# Mutating an antibody Fv against a phage head closure protein

The target was a phage head closure protein from Hyphomicrobiales: MSRLVREGELRARALLETPVDSVDDAGSLVRVWRPVASVWAKIAPRRGAEVFVAGEQESVLTSEVVVRWRSDVASPMRFRVGARALLIRAAFDPDGQRRFLVCICEEFAA

The starting Fv was: VH: QVQLQQSGDDLVKPGASVKLSCKASGYTFTNHDMDWIKQRPGQGLEWIGRIYPKIGDIYYNEIFKGKATLTVDISSSTAYIQLSSLSSEDSAVYFCAREHSITGELDYWGQGTSVTVSS VL: DIQMTQSPASLSASVGETVTITCRTSGDVFGYLAWYQQKQGKSPQLLVYNANKLADGVPSRFSGSGSVTQYTLKISSLQPEDFGNYYCQHYYKAPYTFGGGTKVEIK

Predicted starting complex, target first:
Amino acid sequence: MSRLVREGELRARALLETPVDSVDDAGSLVRVWRPVASVWAKIAPRRGAEVFVAGEQESVLTSEVVVRWRSDVASPMRFRVGARALLIRAAFDPDGQRRFLVCICEEFAA
Amino acid sequence: QVQLQQSGDDLVKPGASVKLSCKASGYTFTNHDMDWIKQRPGQGLEWIGRIYPKIGDIYYNEIFKGKATLTVDISSSTAYIQLSSLSSEDSAVYFCAREHSITGELDYWGQGTSVTVSS
Amino acid sequence: DIQMTQSPASLSASVGETVTITCRTSGDVFGYLAWYQQKQGKSPQLLVYNANKLADGVPSRFSGSGSVTQYTLKISSLQPEDFGNYYCQHYYKAPYTFGGGTKVEIK
């Protein structure tokens, strides 16, 4: 169990955001991000991969983000950590005790 | 209304330990981190650490590891700091302060407890 | 650890003057910065959070600004009750350090 969550490891501030979709003056769909909460987080080291997005090859960085358990964390929400935006793909309670939430996140390289 | 009521001031001997309390009321105690801050006479503010009461998750400022121990009693909505092996450098006012659950700043502070370590 | 450098350490001003206090950080705190006021013998009280948001009940003569590594508290038209100590604090990444403080005194 290399990913057991330990006390005192949640040291970074992350902003949990949910998308809000709207239509602009030109009729185009626009996504803005609404803050939900700032949370203490542990951000695991990034891992790289290549995927295709809309037919183009993109570099994807995957990170685990561990936060305290909460019921409202789900895809397609994201964490904003400093300048990084980490799209939540999945979130799970690693020991089932509603103490922590392990979030599998992706970000695309610019 | 949110209140943080801290225990009374203490005069203690060098080498002893002291346990200070911070009783919270007017909000859901388990939804907010509680932070502890030290202020020596005529000096600025030093962050000691924080505890999340729901699960007991703690982060200590490294310079206070081994000096300070943070605990909570959820049933009484009370946070505690224990200071061990007291010396003159530990003479200070100790504050508890609540973190805002969404934005994280210290929005309510206790009145402070003065600890004096006699020689 | 992110270091906080607050300036000036002290200032003297008259009622009605405008003063500015600066807080510099050794690394980007991404706007996770608060300002507190502490009057003599009292606990600190929140004035500004997230760099530029005014806390409830705080008079509009207080304002915060700044980004990245430089943040400013401005007090317009000082009142007698505004004299005291002012501290900045970041809460981006532990430890959540405070600035050294600024004492605002009556001239």

The site comprised target strand residues 11–15, 36–38, Trp40, Arg68 and Phe100, together with loop residues 7–10, Gly82, Ala83 and Arg99. It was a basic surface, presenting Arg11, Arg13 and Arg68 along with backbone groups available for hydrogen bonding.

Binder residues below carry VH or VL, and all others belong to the target. Numbering is sequential along each chain and follows no antibody scheme. Nothing was measured experimentally; structures and binding effects alike are computational predictions. Each mutant was made from, and compared with, the current lead, initially the starting Fv.

## VL Y92E

VL Y92E was predicted to be strongly unfavorable for binding. VL Tyr92, in CDR-L3, had rested against Gly82 and hydrogen-bonded to Arg13, backbone to backbone. The mutant had no reliable pose. Glutamate keeps those backbone groups, so the side chain was the likely problem.

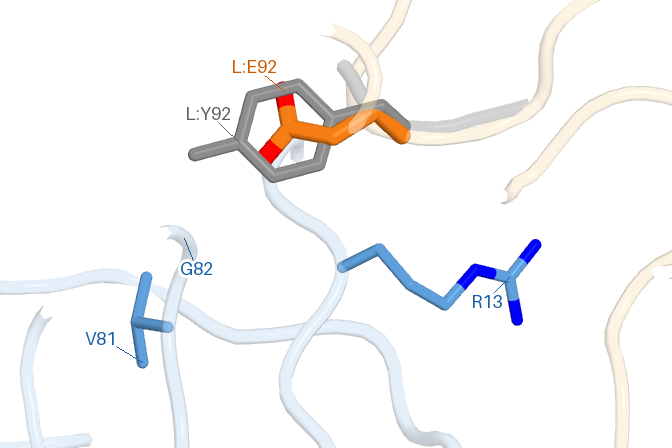
VL Y92E overlaid on the earlier pose, with the old side chain gray, the new one orange, and target Arg13, Val81 and Gly82 blue. These views use one predicted model apiece and draw its polar contacts as dashes; the text goes by what most predictions agree on, which may be fewer bonds.

## VH D33Q

For VH D33Q, the prediction was a large loss of affinity. VH Asp33, in CDR-H1, had formed a salt bridge with Arg68. Neutral glutamine cannot replace that charge pairing, which may be why no convincing complex emerged.

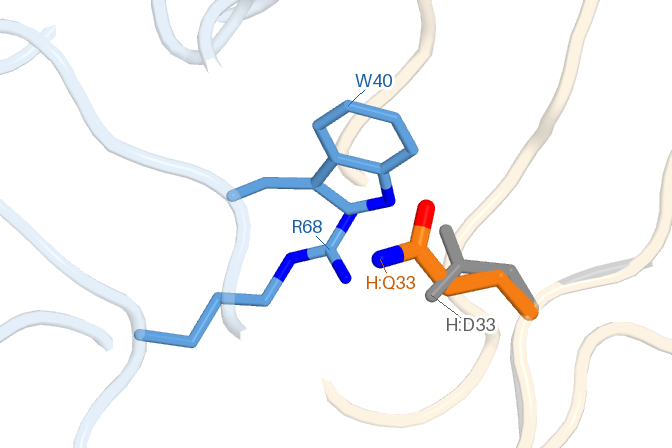
VH D33Q overlaid on the earlier pose, near Trp40 and Arg68.

## VH E99L

Computed affinity after VH E99L turned out far lower. VH Glu99, in CDR-H3, had paired with Arg13 while touching and hydrogen-bonding to Trp40. The mutant's placement was uncertain, but leucine could offer only nonpolar contact, suggesting that the polar interactions mattered.

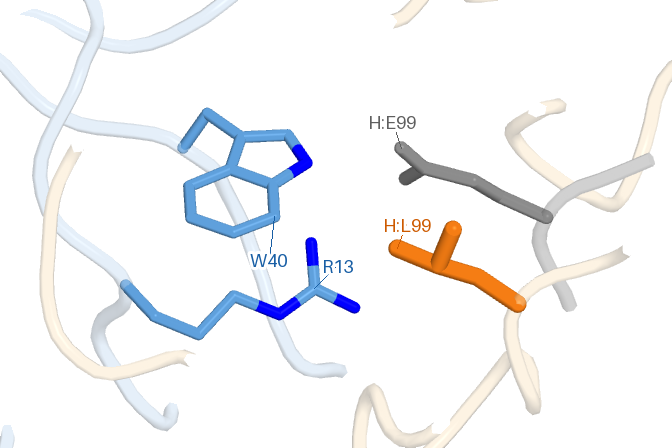
VH E99L with Arg13 and Trp40.

## VL Y92Q

The VL Y92Q mutant was expected to bind more weakly than the current lead. It too lacked the ring against Gly82 and a dependable pose. Glutamine cost less than glutamate, so negative charge probably added to the penalty of losing the ring.

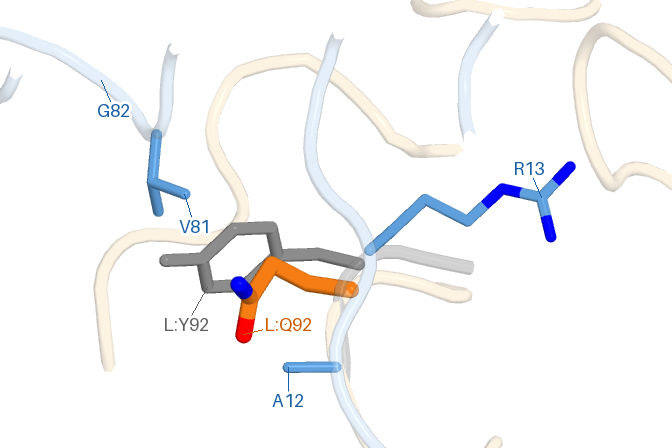
VL Y92Q with Ala12, Arg13, Val81 and Gly82.

## VH D57Q

VH D57Q gave what was predicted to be a much worse binder. VH Asp57, in CDR-H2, had made a salt bridge to Arg68 and a hydrogen bond to the Gly8 backbone. No clear binding mode remained. An amide can still hydrogen-bond, which points to the lost charge or the added length.

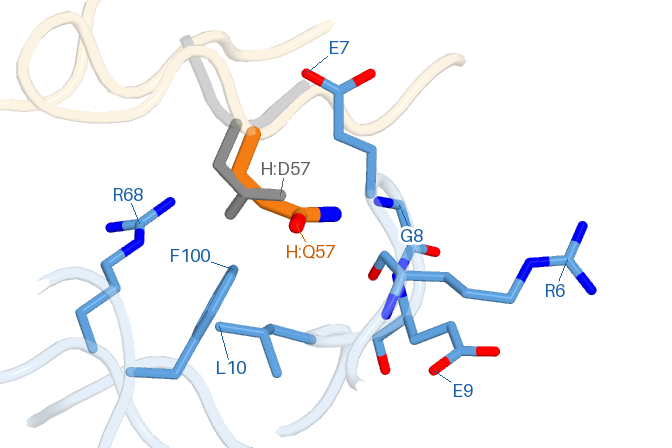
VH D57Q overlaid on the earlier pose, near Gly8, Arg68 and Phe100.

## VH D57Y

Modelled affinity was severely compromised by VH D57Y. The mutant could not be placed reliably. Like glutamine, tyrosine removed the carboxylate facing Arg68, and aromatic bulk was apparently no substitute.

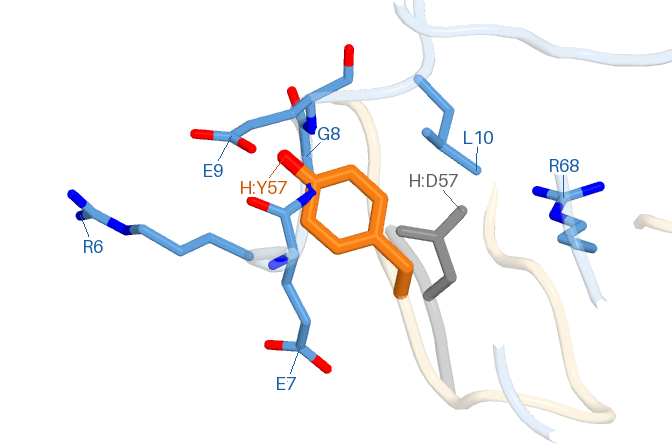
VH D57Y overlaid on the earlier pose, near target residues 6–10 and Arg68.

## VL Y91E

VL Y91E was computed to be unfavorable for binding. VL Tyr91, in CDR-L3, had hydrogen-bonded to Arg13 through its own backbone, and the mutant's pose was unresolved. That contact does not explain a side-chain preference, although the ring may have supported the loop.

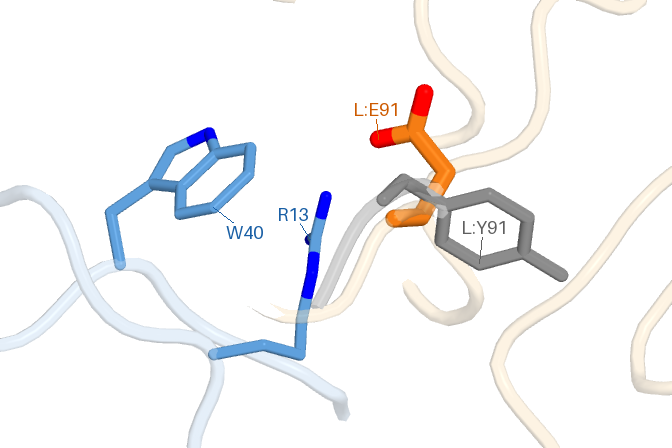
VL Y91E overlaid on the earlier pose, near Arg13 and Trp40.

## VL Y32E

The predicted outcome of VL Y32E was a large loss of affinity. VL Tyr32, in CDR-L1, had lain against Arg13. An acid near arginine looks attractive, yet no credible complex resulted. The arginine may have needed a broad packing surface here, as it already had a charge partner in VH Glu99.

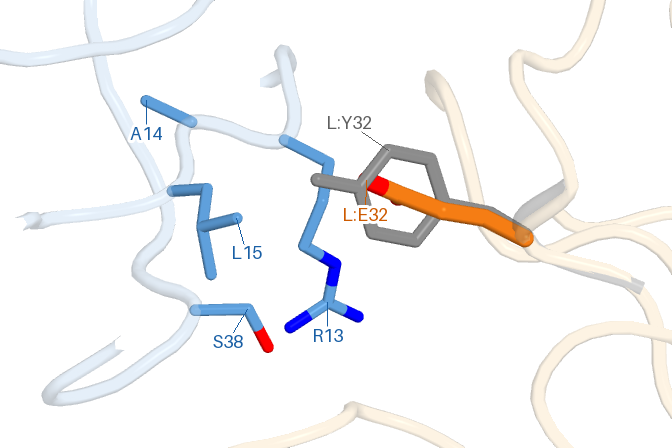
VL Y32E overlaid on the earlier pose, near Arg13, Leu15 and Ser38.

## VH G104Y

Following VH G104Y, modelled affinity was much lower. VH Gly104, in CDR-H3, had only grazed Arg13 and Ser38. Without a trustworthy mutant pose the cause is uncertain, but tyrosine may have crowded the interface or disturbed a turn that required glycine.

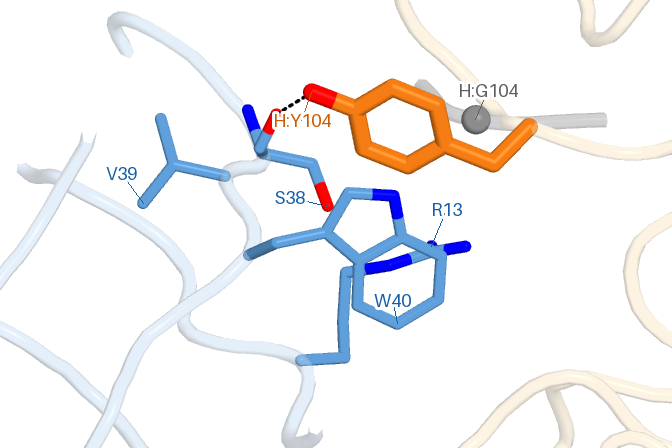
VH G104Y with Arg13, Ser38, Val39 and Trp40.

## VL A94D

The VL A94D mutant was predicted to bind far more strongly than the current lead. VL Ala94, in CDR-L3, had held Arg11 through backbone hydrogen bonding, whereas aspartate formed a salt bridge with it. Elsewhere, hydrogen bonds from VH Ile58 to Gly8 and from VH Glu99 to Trp40 disappeared.

Arg11 had previously lacked an acidic partner on the binder and sat near the like-charged VL Lys93, so pairing it plausibly outweighed those losses. This mutant became the current lead, and VL A94D was carried forward.

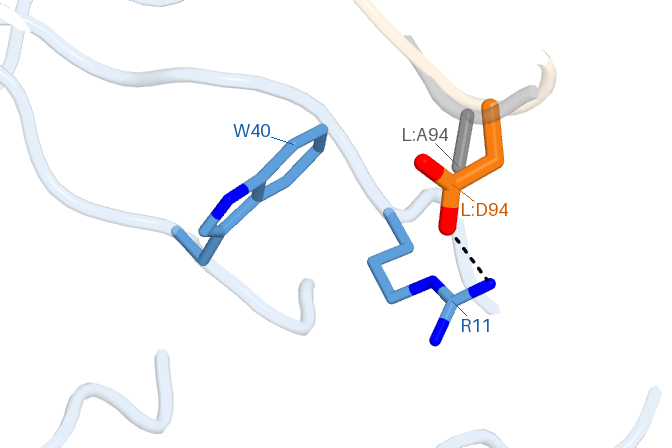
VL A94D with Arg11 and Trp40.

## VH I102E

VH I102E was, by prediction, about neutral. This CDR-H3 position kept its backbone hydrogen bond with Ser38 and exchanged packing against Ala37 for a salt bridge with Arg70. Hydrogen bonds also appeared from VH Tyr59 to the Leu10 backbone and from VH Glu99 to Trp40. Gains and losses seemingly balanced, and the mutation was not kept.

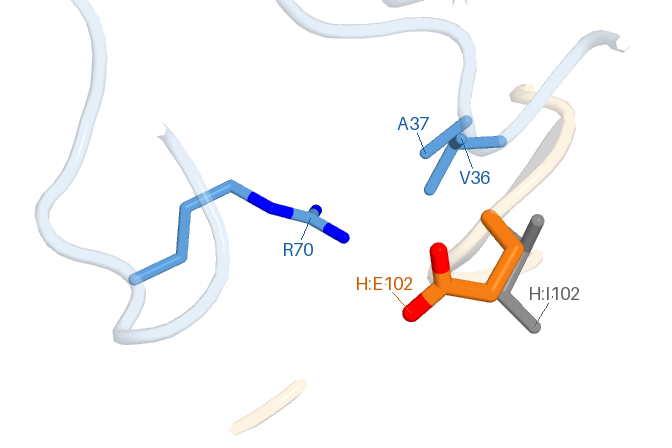
VH I102E with Val36, Ala37 and Arg70.

## VL F30T

Predicted affinity was compromised by VL F30T. VL Phe30, in CDR-L1, had covered Gly82 and Ala83. In the mutant the pose shifted, threonine met Arg70 instead, and VL Tyr92 lost its contact with Gly82. The phenyl ring probably helped seat VL against this loop, whose small residues leave room for a flat side chain.

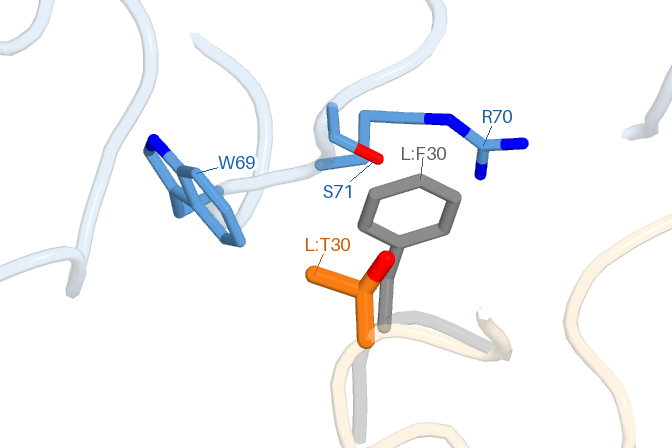
VL F30T with the old binder overlaid on the new pose, near Trp69, Arg70 and Ser71.

## VL Y91Q

VL Y91Q was predicted to be highly unfavorable for binding. In the current lead, VL Tyr91 leaned on Arg13 as well as hydrogen-bonding to it through the backbone. Neither glutamine here nor glutamate earlier gave a well-defined complex, consistent with a need for the ring.

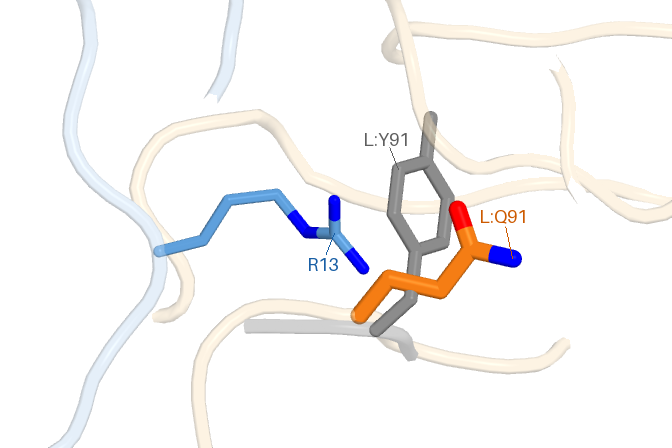
VL Y91Q overlaid on the earlier pose, beside Arg13.

## VH D33Y

For VH D33Y, the computed outcome was a steep loss of affinity. The acid that paired with Arg68 was gone, and the binding mode was uncertain. Since glutamine had fared similarly, the missing charge was the simplest explanation.

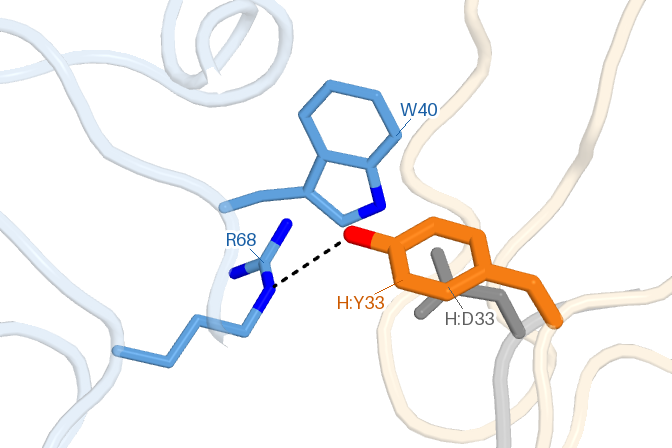
VH D33Y with Trp40 and Arg68.

## VH Y52E

Predicted affinity after VH Y52E came out far lower. VH Tyr52, in CDR-H2, had rested on Arg68, and the mutant found no secure pose. With VH Asp33 and VH Asp57 already around that arginine, another acid may have added repulsion while sacrificing packing.

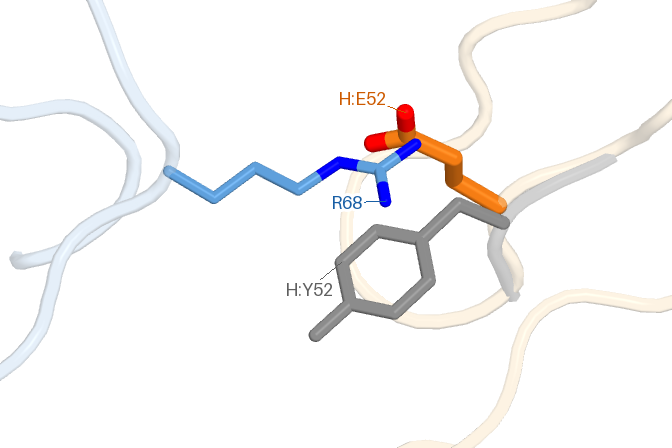
VH Y52E overlaid on the earlier pose, beside Arg68.

## VH Y59R

The VH Y59R mutant was expected to bind about as strongly as the current lead and was not carried forward. VH Tyr59, in CDR-H2, had packed against Arg11, and its replacement put a positive charge near that residue. These contacts do not explain the tolerance.

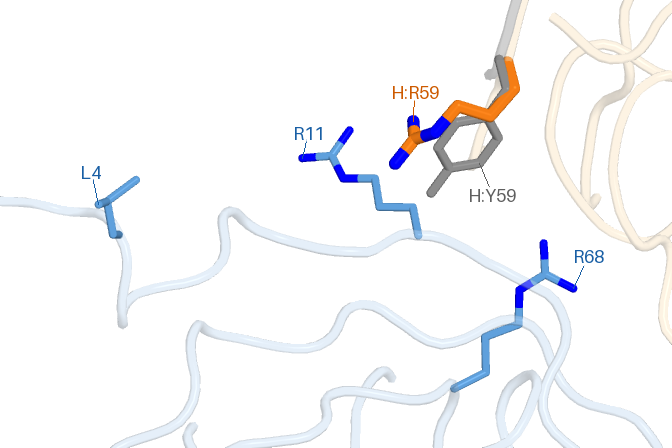
VH Y59R with Leu4, Arg11 and Arg68.

## VL Y92D

VL Y92D was modelled as a much poorer binder. In the current lead, VL Tyr92 touched Ala12 and Gly82 and retained its backbone bond with Arg13. The mutant could not be positioned with confidence. As with glutamate, replacing the ring with an acid seemed ill suited to this uncharged patch.

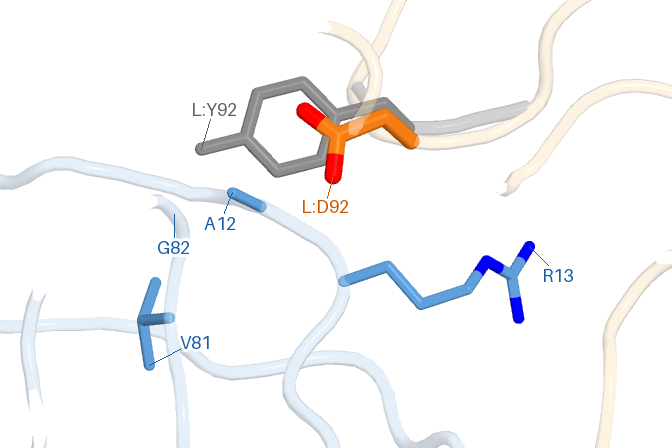
VL Y92D overlaid on the earlier pose, near Ala12, Arg13 and Gly82.

## VL Y96T

Predicted affinity improved with VL Y96T. VL Tyr96, in CDR-L3, had hydrogen-bonded to Arg13 and packed against Trp40; threonine kept only the Trp40 contact. Meanwhile, VH Glu99 regained its hydrogen bond to Trp40, the backbone of framework residue VH Tyr60 bonded to Arg11, and VL Asp94 settled against Arg11. The smaller side chain may have let its neighbors fit better. This mutant became the current lead.

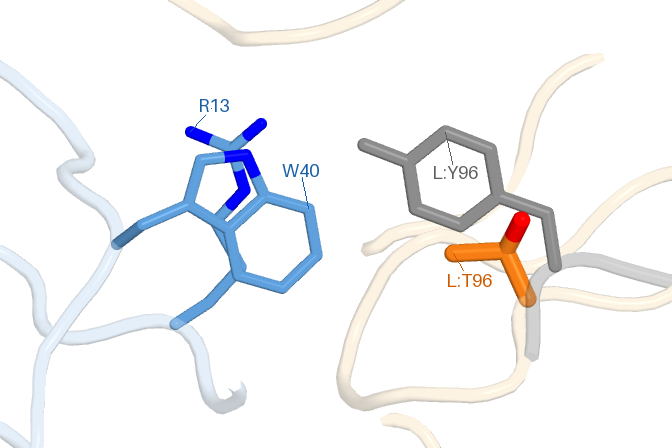
VL Y96T with Arg13 and Trp40.

## The final design and what the target wants

The best design was VL A94D + Y96T, with a confidently modelled interface and predicted binding far better than at the start: VH: QVQLQQSGDDLVKPGASVKLSCKASGYTFTNHDMDWIKQRPGQGLEWIGRIYPKIGDIYYNEIFKGKATLTVDISSSTAYIQLSSLSSEDSAVYFCAREHSITGELDYWGQGTSVTVSS VL: DIQMTQSPASLSASVGETVTITCRTSGDVFGYLAWYQQKQGKSPQLLVYNANKLADGVPSRFSGSGSVTQYTLKISSLQPEDFGNYYCQHYYKDPTTFGGGTKVEIK

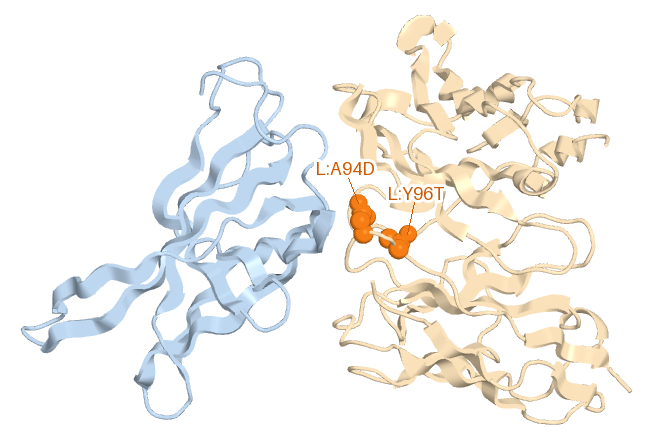
The final complex, with the target pale blue, the binder pale orange, and the side chains from VL A94D + Y96T as orange spheres.

The predictions favor a binder that meets the target's arginines with well-placed acids: VH Asp33 and VH Asp57 for Arg68, VH Glu99 for Arg13, and VL Asp94 for Arg11. They also favor aromatic packing, with VH Tyr52 against Arg68, VL Tyr32 and VL Tyr91 near Arg13, and VL Phe30 and VL Tyr92 over the Gly82 loop. Smaller residues are preferred to tyrosine at VH 104 (glycine) and VL 96 (threonine), while VH 59 and VH 102 each tolerated the one replacement tried.

The predictions argue against neutralizing the paired acids, adding bulk at VH 104, or trading those packing rings for smaller polar or acidic side chains. Even on this basic surface, added negative charge was predicted to help only where it reached an unpaired arginine without giving up side-chain packing.